# Reading a minibinder's interface with FliS, swap by swap

The starting design is a 66-residue, three-helix minibinder that lays its third helix along FliS, a flagellar secretion chaperone from Gammaproteobacteria. All structures and binding outcomes here come from computation, not from experiment.

The target sequence: MADADVYKALRQYGEVRLRSEVERASPHRLIQMLMEGALDKIRTARLHMQRGNRAEKARHVSWAIAIVEGLQQALDMERGGEIAANLDQLYDYMQRRLVLANMENDPALLDEVEGLLREIKEAWDAVPALLEREAGAAAAAQAGGR

The starting binder: MEEIIERLLGWSDEEIEEFFKNVADEAYKEAKEKHGGNPRKIIIVVSVVVQTLLLLYEEVQRRKKQ

Modelled complex:
Amino acid sequence: MADADVYKALRQYGEVRLRSEVERASPHRLIQMLMEGALDKIRTARLHMQRGNRAEKARHVSWAIAIVEGLQQALDMERGGEIAANLDQLYDYMQRRLVLANMENDPALLDEVEGLLREIKEAWDAVPALLEREAGAAAAAQAGGR
Amino acid sequence: MEEIIERLLGWSDEEIEEFFKNVADEAYKEAKEKHGGNPRKIIIVVSVVVQTLLLLYEEVQRRKKQ
């Protein structure tokens, strides 16, 4: 099977699945999808940078910046207090580093932002399991209450 | 995640708030145990958990008002 045929199948399956998933997605899953998208745009920008395709590199870096701005805007700053301020500052830093990476055509800055975003996403991906564990502990405590 | 939201719809606001407090406390304990030498990673984990809980709380309150 040619690589182009495999790529087409995966893209069509992924595109259909993404649209259906967005329609059903919890707020948590929507944020996961934004993080996945930003990581994809950073990786694609790095490839264009390596190939000397500066226009396409700039398009993908700008796209990643917009996604990170969207993640930042989704933060609940009012209720989150100083804890939300930490993520807000980190997302702002990432946007500034992406701008600089684009201006300097510097792949190391792309790698820095990718690393930070992966740390954030890893933590985000772990929350559902944490909720299930704590929900189980809460049910056990209620059943045992006396 | 949708299943967790549906469960919380049957809970009082006080029960939800206590549950979320316990989730955040556990997240902090686990982050400190796993990443105790790296304050940035602890801050990221706790911040991410708190933001997730705020999103869930807002969605539960929105559905209760429908």
């Amino acid at each position: 099977m040619a690589d182009a045929d495999v790529y087409k199948a995966l893209r069509q399956y992924g595109e259909v699945r993404l649209r259906s998933e967005v329609e059903r997605a919890s707020p948590h899953r929507l944020i996961q999808m934004l993080m996945e998208g930003a990581l994809d745009k950073i990786r694609t920008a790095r490839l264009h940078m390596q190939r000397g395709n500066r226009a396409e590199k700039a398009r993908h870096v700008s796209w990643a910046i917009a996604i990170v701005e969207g993640l930042q805007q989704a933060l609940d700053m009012e209720r989150g207090g100083e804890i939300a301020a930490n993520l807000d500052q980190l997302y702002d830093y990432m946007q500034r580093r992406l701008v600089l990476a684009n201006m300097e055509n510097d792949p190391a800055l792309l790698d820095e932002v990718e690393g930070l975003l992966r740390e954030i996403k890893e933590a985000w991906d772990a929350v559902p399991a944490l909720l299930e564990r704590e929900a189980g502990a809460a049910a056990a405590a209620q059943a045992g209450g006396r | 995640m949708e299943e967790i939201i549906e469960r919380l719809l049957g809970w009082s606001d006080e029960e939800i708030e206590e549950f979320f407090k316990n989730v955040a406390d556990e997240a902090y304990k686990e982050a400190k145990e796993k990443h105790g030498g790296n304050p940035r990673k602890i801050i990221i984990v706790v911040s991410v958990v708190v933001q997730t809980l705020l999103l869930l709380y807002e969605e539960v309150q929105r559905r209760k008002k429908q």

The binder's helix 3 meets a largely hydrophobic surface that includes the target's Ile83, Leu87 and Trp124, then passes a target loop bearing Asp76 and Arg79. Helices 1 and 2 cover the target's helical stretch from Leu130 to Ala135. Each variant is built on and compared with the best design so far, called the reference. Swaps always name binder residues.

## 1. What does Leu54Gln do?

Leu54Gln is predicted to be neutral, so the reference stays. On helix 3, leucine rests against the target's Asp76 and Arg79, while glutamine only grazes that loop. The binder's Ser47 and Gln51 also lose their hydrogen bonds to the target backbone. Apparently this charged edge can accommodate a polar, uncharged neighbor.

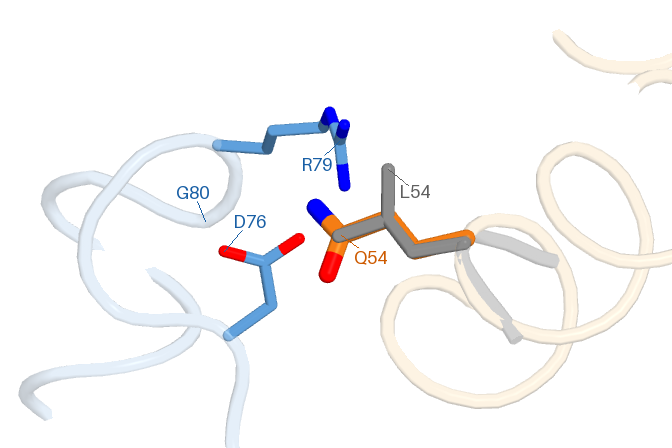
Leu54Gln beside the target's Asp76, Arg79 and Gly80, with the old side chain gray, the new one orange and target residues blue. Each close-up shows one of several predicted models, with close polar atoms joined by dashes; a bond that most other predictions lack is treated as absent in the text.

## 2. How do Met1Glu, Ile44Phe and Tyr57Phe fare together?

The calculation strongly disfavors this variant, and it is dropped. In the reference, Met1 touches the target's His28, Pro128 and Leu131, Ile44 sits against Leu90, Glu119 and Ile120, and Tyr57 skims Arg79. The variant cannot be placed reliably. A charge on a greasy patch or a bulky ring in the interface could be responsible.

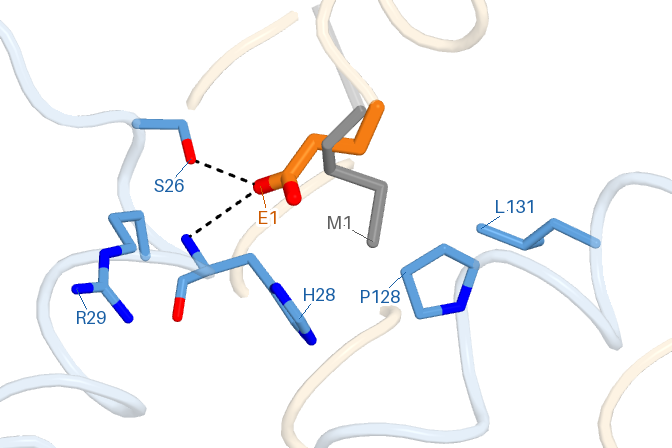
Met1Glu with the target's His28, Pro128 and Leu131.

## 3. What happens with Phe19His?

Phe19His is predicted to weaken binding and is not kept. From helix 2, phenylalanine covers the target's Leu131, Glu134 and Ala135. Histidine lets go of Leu131, and although the binder's Phe20 moves onto that leucine, other contacts slip, including the salt bridge from Arg40 to the target's Glu119. The smaller, more polar ring is probably a poorer cover for this patch.

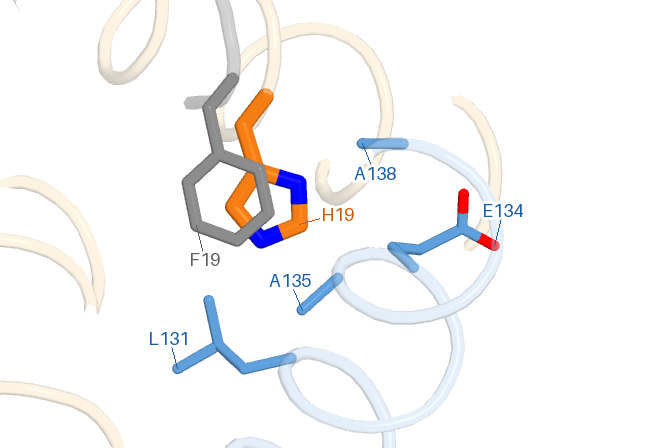
Phe19His with the target's Leu131, Glu134 and Ala135.

## 4. Does Glu26Gln make a difference?

The calculation favors Glu26Gln, which becomes the reference. The original glutamate on helix 2 lies against the target's Glu134, putting negative charges side by side. Glutamine keeps that contact and also reaches the target's Leu130. Since the side chains are nearly the same shape, relief of repulsion is the likely explanation.

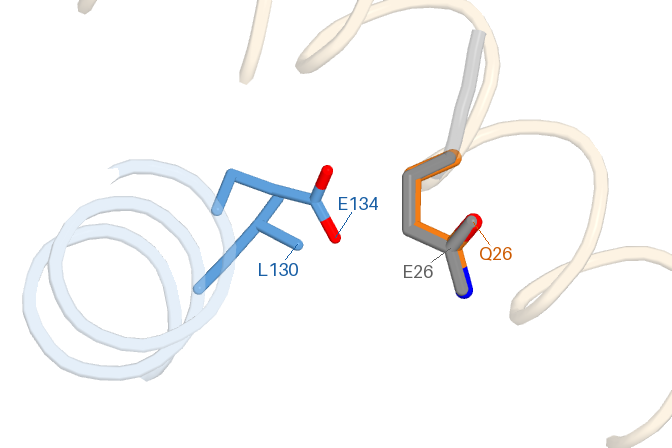
Glu26Gln with the target's Leu130 and Glu134.

## 5. What comes of Phe19Met with Glu59Arg?

This pair is inferior by the score, and the reference stands. Met19 keeps phenylalanine's partners and adds the target's Ala138. On helix 3, Arg59 still touches the target's Pro27 and removes a like-charge pairing with its Asp3. The binder's Val49 leaves the target's Leu130, but overall the contacts offer no clear explanation.

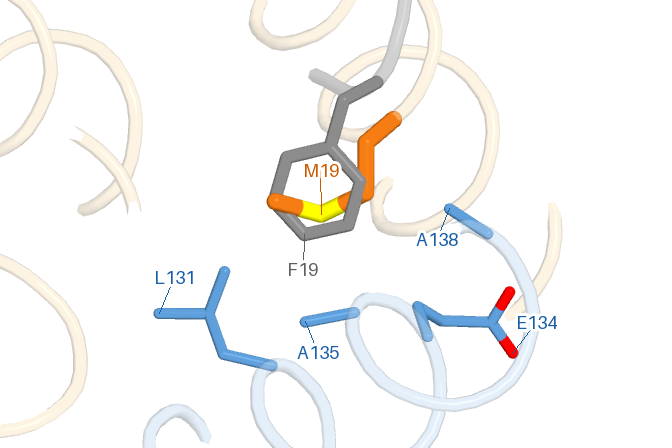
Phe19Met with the target's Leu131, Glu134, Ala135 and Ala138.

## 6. What about Ser47Ala and Thr52Val?

Together they are predicted to strengthen binding, and both are carried forward. Each removes a hydroxyl from helix 3. Ala47 trades serine's hydrogen bond to the target's Ile83 backbone for packing on that residue, and keeps Leu87. Val52 extends threonine's contact with the target's Val127 to His28 and Trp124. The binder's Glu58 also gains a salt bridge to the target's Arg79. Small nonpolar groups plausibly suit this hydrophobic surface, though neither swap is tested alone.

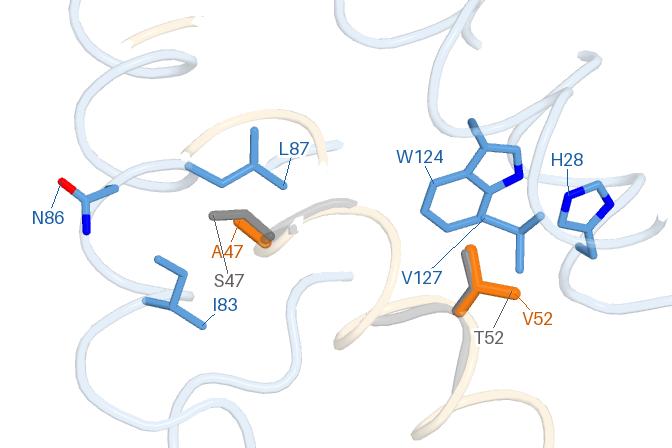
Ser47Ala and Thr52Val with the target's His28, Ile83, Leu87, Trp124 and Val127.

## 7. Where do Phe19Lys and Leu54Glu lead?

They are predicted to be highly deleterious and are discarded. Lys19 hydrogen-bonds to the backbone of the target's Glu134 but gives up phenylalanine's packing, including on Leu131. Glu54 keeps the target's Arg79 and leaves Asp76, to which the binder's Gln51 also loses its hydrogen bond. Both swaps replace hydrophobic surface with charge, and either could account for the cost.

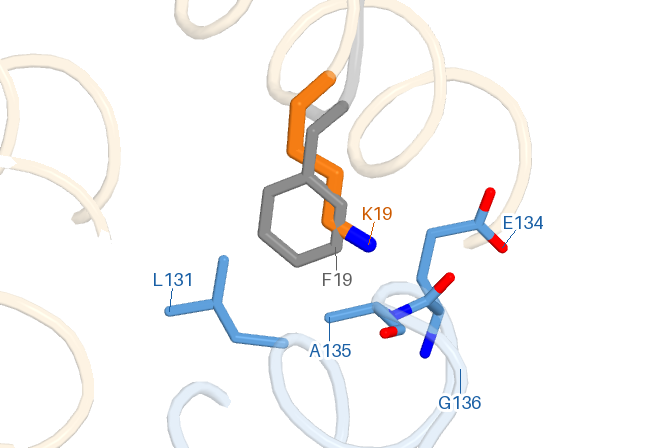
Phe19Lys with the target's Leu131, Glu134 and Ala135.

## 8. Does Arg7Met change anything?

Arg7Met is level with the reference by the score and is not adopted. Both side chains reach from helix 1 to the target's Ala135, while the binder's Met1 slips off the target's His28. Arginine's charge seems dispensable, as its aliphatic stem and methionine can make similar contacts.

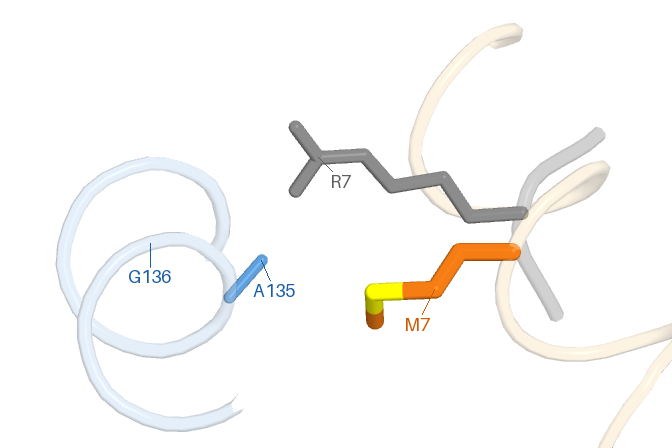
Arg7Met near the target's Ala135 and Gly136.

## 9. How do Ala27Ile, Glu30Asp and Gln51Lys play out?

This variant is far inferior by the score and is set aside. In the reference, Ala27 on helix 2 grazes the target's Leu130, Glu30 forms a salt bridge with Arg133, and Gln51 fits against Leu75 and Asp76, hydrogen-bonding to the latter's backbone. No dependable arrangement emerges for the variant. Added bulk, a shortened acid and a partly buried charge are all suspects.

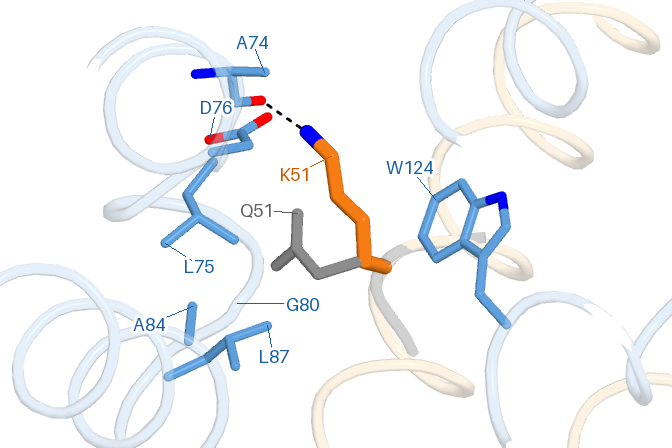
Gln51Lys with the target's Leu75, Asp76, Leu87 and Trp124.

## 10. Does Trp11Tyr matter?

The calculation is indifferent to Trp11Tyr, leaving the reference in place. Neither ring makes steady contact with the target from this binder loop, which probably explains the result. The binder's Met1 again comes off the target's His28 without apparent cost.

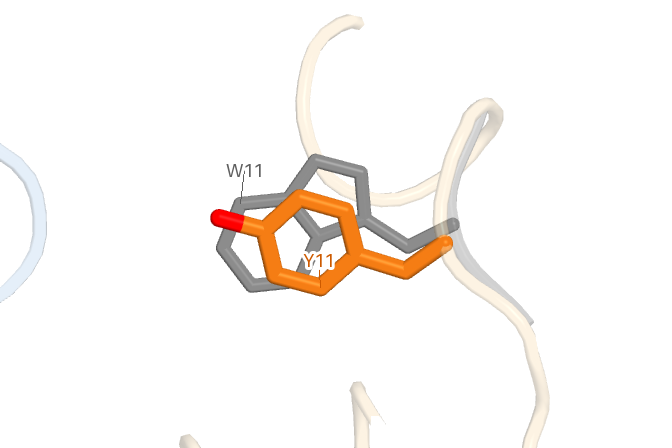
Trp11Tyr, with no target residue near enough to draw.

## 11. What do Arg7Tyr and Glu59Ile bring?

The pair is predicted to be neutral and is not retained. Tyr7 touches the target's Ala135 as arginine does, and Ile59 settles on Pro27, which glutamate only brushes. Elsewhere the binder gains contact with the target's Leu116 and Ile83 but loses some at His28 and Arg79. Extra hydrophobic surface at these edges seems to add little.

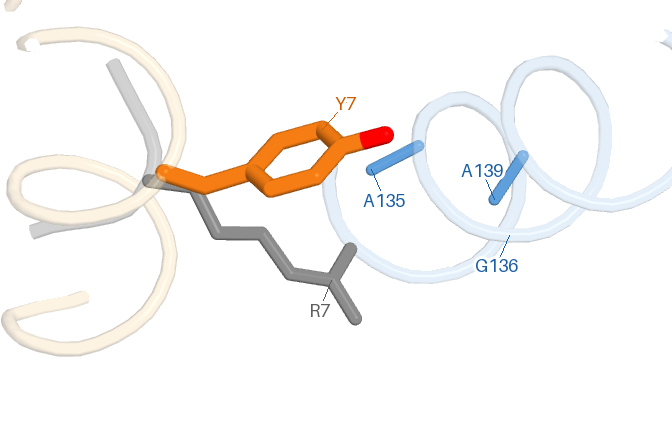
Arg7Tyr with the target's Ala135, Gly136 and Ala139.

## 12. What is the effect of Leu54Arg with Tyr57Phe?

The calculation disfavors the combination, so the reference holds. Arg54 forms a salt bridge with the target's Asp76 but leaves Arg79, and Phe57 loses tyrosine's faint touch on that arginine. The binder's Gln51 also detaches from Asp76. The new charge pair may come at the expense of the surrounding fit.

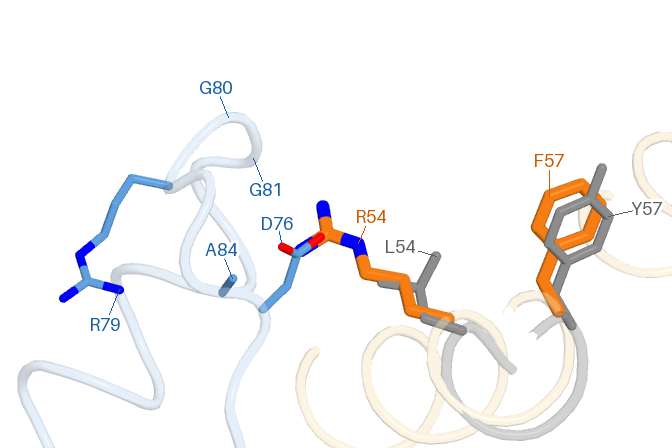
Leu54Arg and Tyr57Phe by the target's Asp76, Arg79 and Gly80.

## 13. How does Ile4Glu fare?

Ile4Glu is predicted to leave binding about the same and is not taken up here. On helix 1, isoleucine contacts the target's Leu131 and Glu132, whereas glutamate keeps only Leu131. The position may be exposed enough for the charge to face water while the stem does the packing.

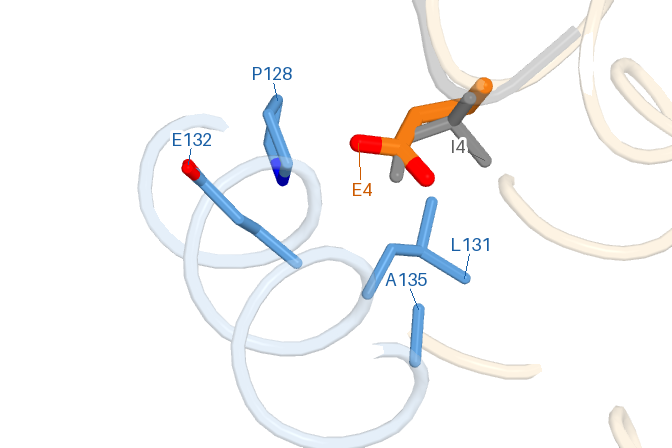
Ile4Glu with the target's Leu131 and Glu132.

## 14. What follows from Asn22Asp, Lys34Tyr and Ile44Met?

The calculation has no real preference, and the reference is unchanged. On helix 2, residue 22 still only skims the target's Glu134, while Tyr34 forfeits lysine's salt bridge to Glu122. Met44 keeps the target's Ile120 but exchanges Leu90 for Glu119, whose salt bridge passes from the binder's Arg40 to Lys41. Gains and losses may simply cancel.

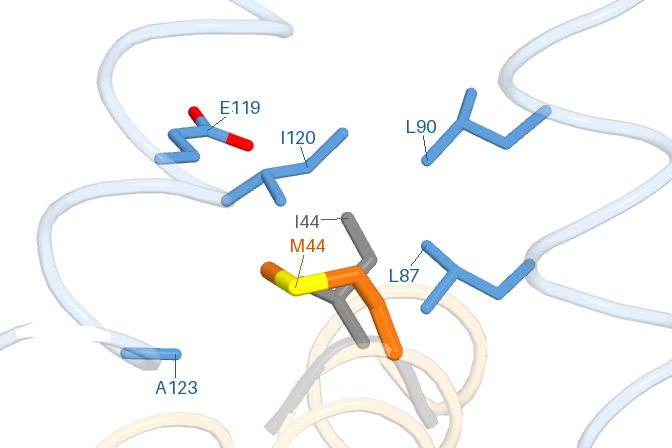
Ile44Met with the target's Leu90, Glu119 and Ile120.

## 15. What do Ala47Glu, Leu54Ile and Glu59Asp add up to?

They are predicted to weaken binding, and none is kept. Glu47 retains alanine's partners and adds hydrogen bonds to the target's Asn86 and the backbone of Leu87. Ile54 keeps leucine's contacts, Asp59 closes in on the target's Pro27, and the binder's Gln51 loses its packing on Asp76. Burying a carboxylate beside the target's Ile83 and Leu87 may cost more than hydrogen bonds repay, though that swap is not isolated.

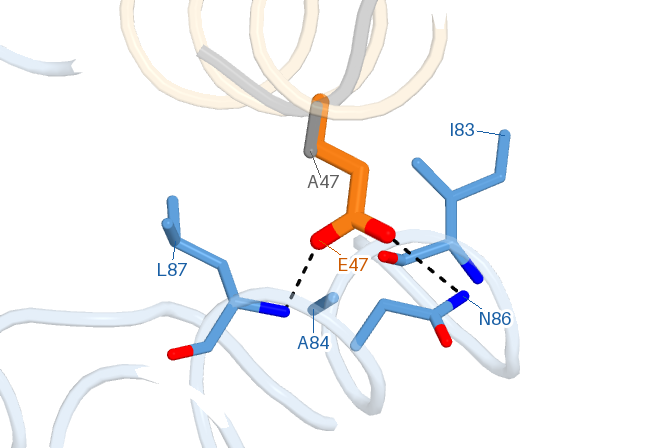
Ala47Glu with the target's Ile83, Asn86 and Leu87.

## 16. What happens with Val49Ile and Val52Ile?

This pair is strongly disfavored by the calculation and goes no further. On helix 3, Ile49 presses on the target's Val127, which valine barely reaches, and Ile52 keeps His28, Trp124 and Val127. Farther off, the binder's Arg40 loses its salt bridge to the target's Glu119. These changes hardly explain so large a drop, though the extra carbons may crowd a snug fit.

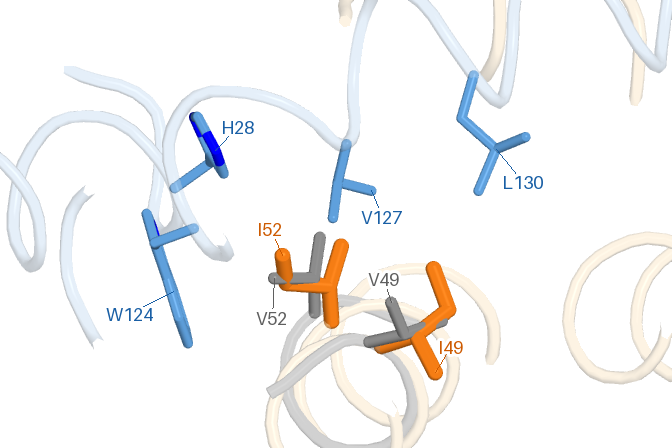
Val49Ile and Val52Ile with the target's His28, Trp124, Val127 and Leu130.

## 17. How do Ile4Glu, Ile43Met and Glu58Asp combine?

The variant is superior by the score and becomes the reference. Glu4 again keeps only the target's Leu131. On helix 3, Met43 contacts the target's Ile83 and Asn86 as isoleucine does, and Asp58 preserves the salt bridge to Arg79, though it sheds its packing there and lies near the like-charged Asp76. The binder's Arg40 and Val46 gain contact with the target's Leu116 and Ile83, respectively. Ile4Glu alone is predicted to be neutral, so the benefit probably involves the other swaps, perhaps through better seating of the helix.

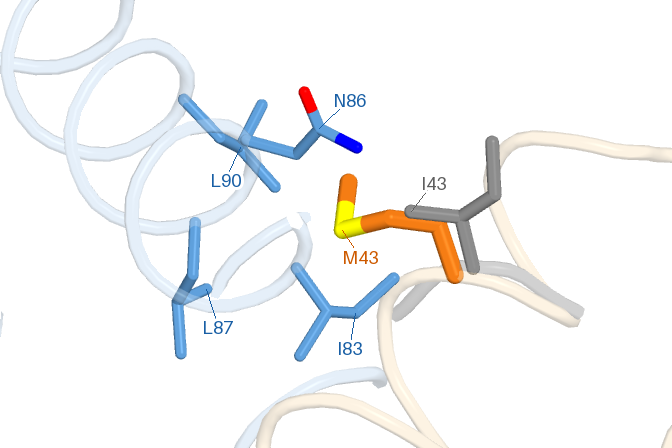
Ile43Met with the target's Ile83, Asn86, Leu87 and Leu90.

## 18. What results from Glu30Met and Gln51Leu?

These swaps are predicted to weaken binding sharply and are rejected. Met30 loses the salt bridge to the target's Arg133. Leu51 keeps the target's Leu75 but loses both packing and the backbone hydrogen bond at Asp76. The binder's Met43 and Val46 also leave the target's Ile83. Polar pairing may help align the binder, although the losses cannot be weighed separately.

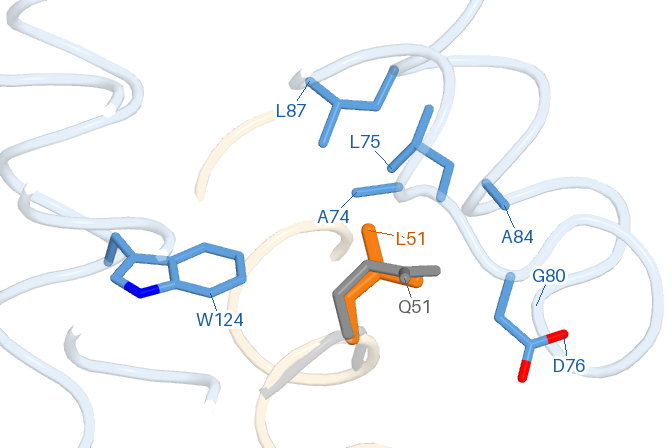
Gln51Leu with the target's Leu75, Asp76 and Trp124.

## What does FliS ask of a binder?

The best design overall is variant 17, carrying Ile4Glu, Glu26Gln, Ile43Met, Ser47Ala, Thr52Val and Glu58Asp. It is far superior to the start by the score, and its interface is modelled with confidence.

The final binder: MEEEIERLLGWSDEEIEEFFKNVADQAYKEAKEKHGGNPRKIMIVVAVVVQVLLLLYDEVQRRKKQ

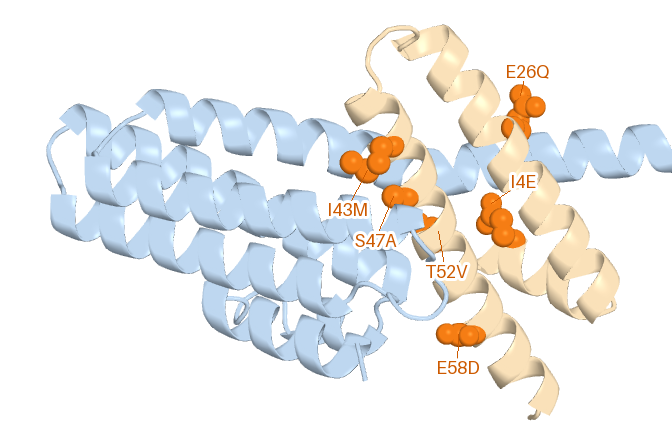
The final complex, with the target pale blue, the binder pale orange and side chains that differ from the start as orange spheres.

The predictions favor a closely fitted, nonpolar face on the binder's helix 3. Met43, Ile44, Ala47, Val48 and Val52 cover the target from Ile83 and Leu87 across to Trp124 and Val127. Alanine at 47 and valine at 52 are favored as a pair, while variants with a charge at 47 or larger residues at both 49 and 52 are disfavored.

On the binder's helix 2, the predictions favor aromatic Phe19 over the target's Leu131, and uncharged Gln26 beside its Glu134. Glu30 and Gln51 appear worth keeping as polar partners for the target's Arg133 and Asp76 backbone, though they are only ever changed together. The binder's Asp58 pairs with the target's Arg79, and neighboring position 54 accepts leucine or glutamine, while variants with a charge there are disfavored. Binder positions 4, 7 and 11 look tolerant.

Above all, the predictions argue against crowding the core, placing an acid at 26 against the target's Glu134, or accepting a poorer fit for the sake of a new hydrogen bond or salt bridge.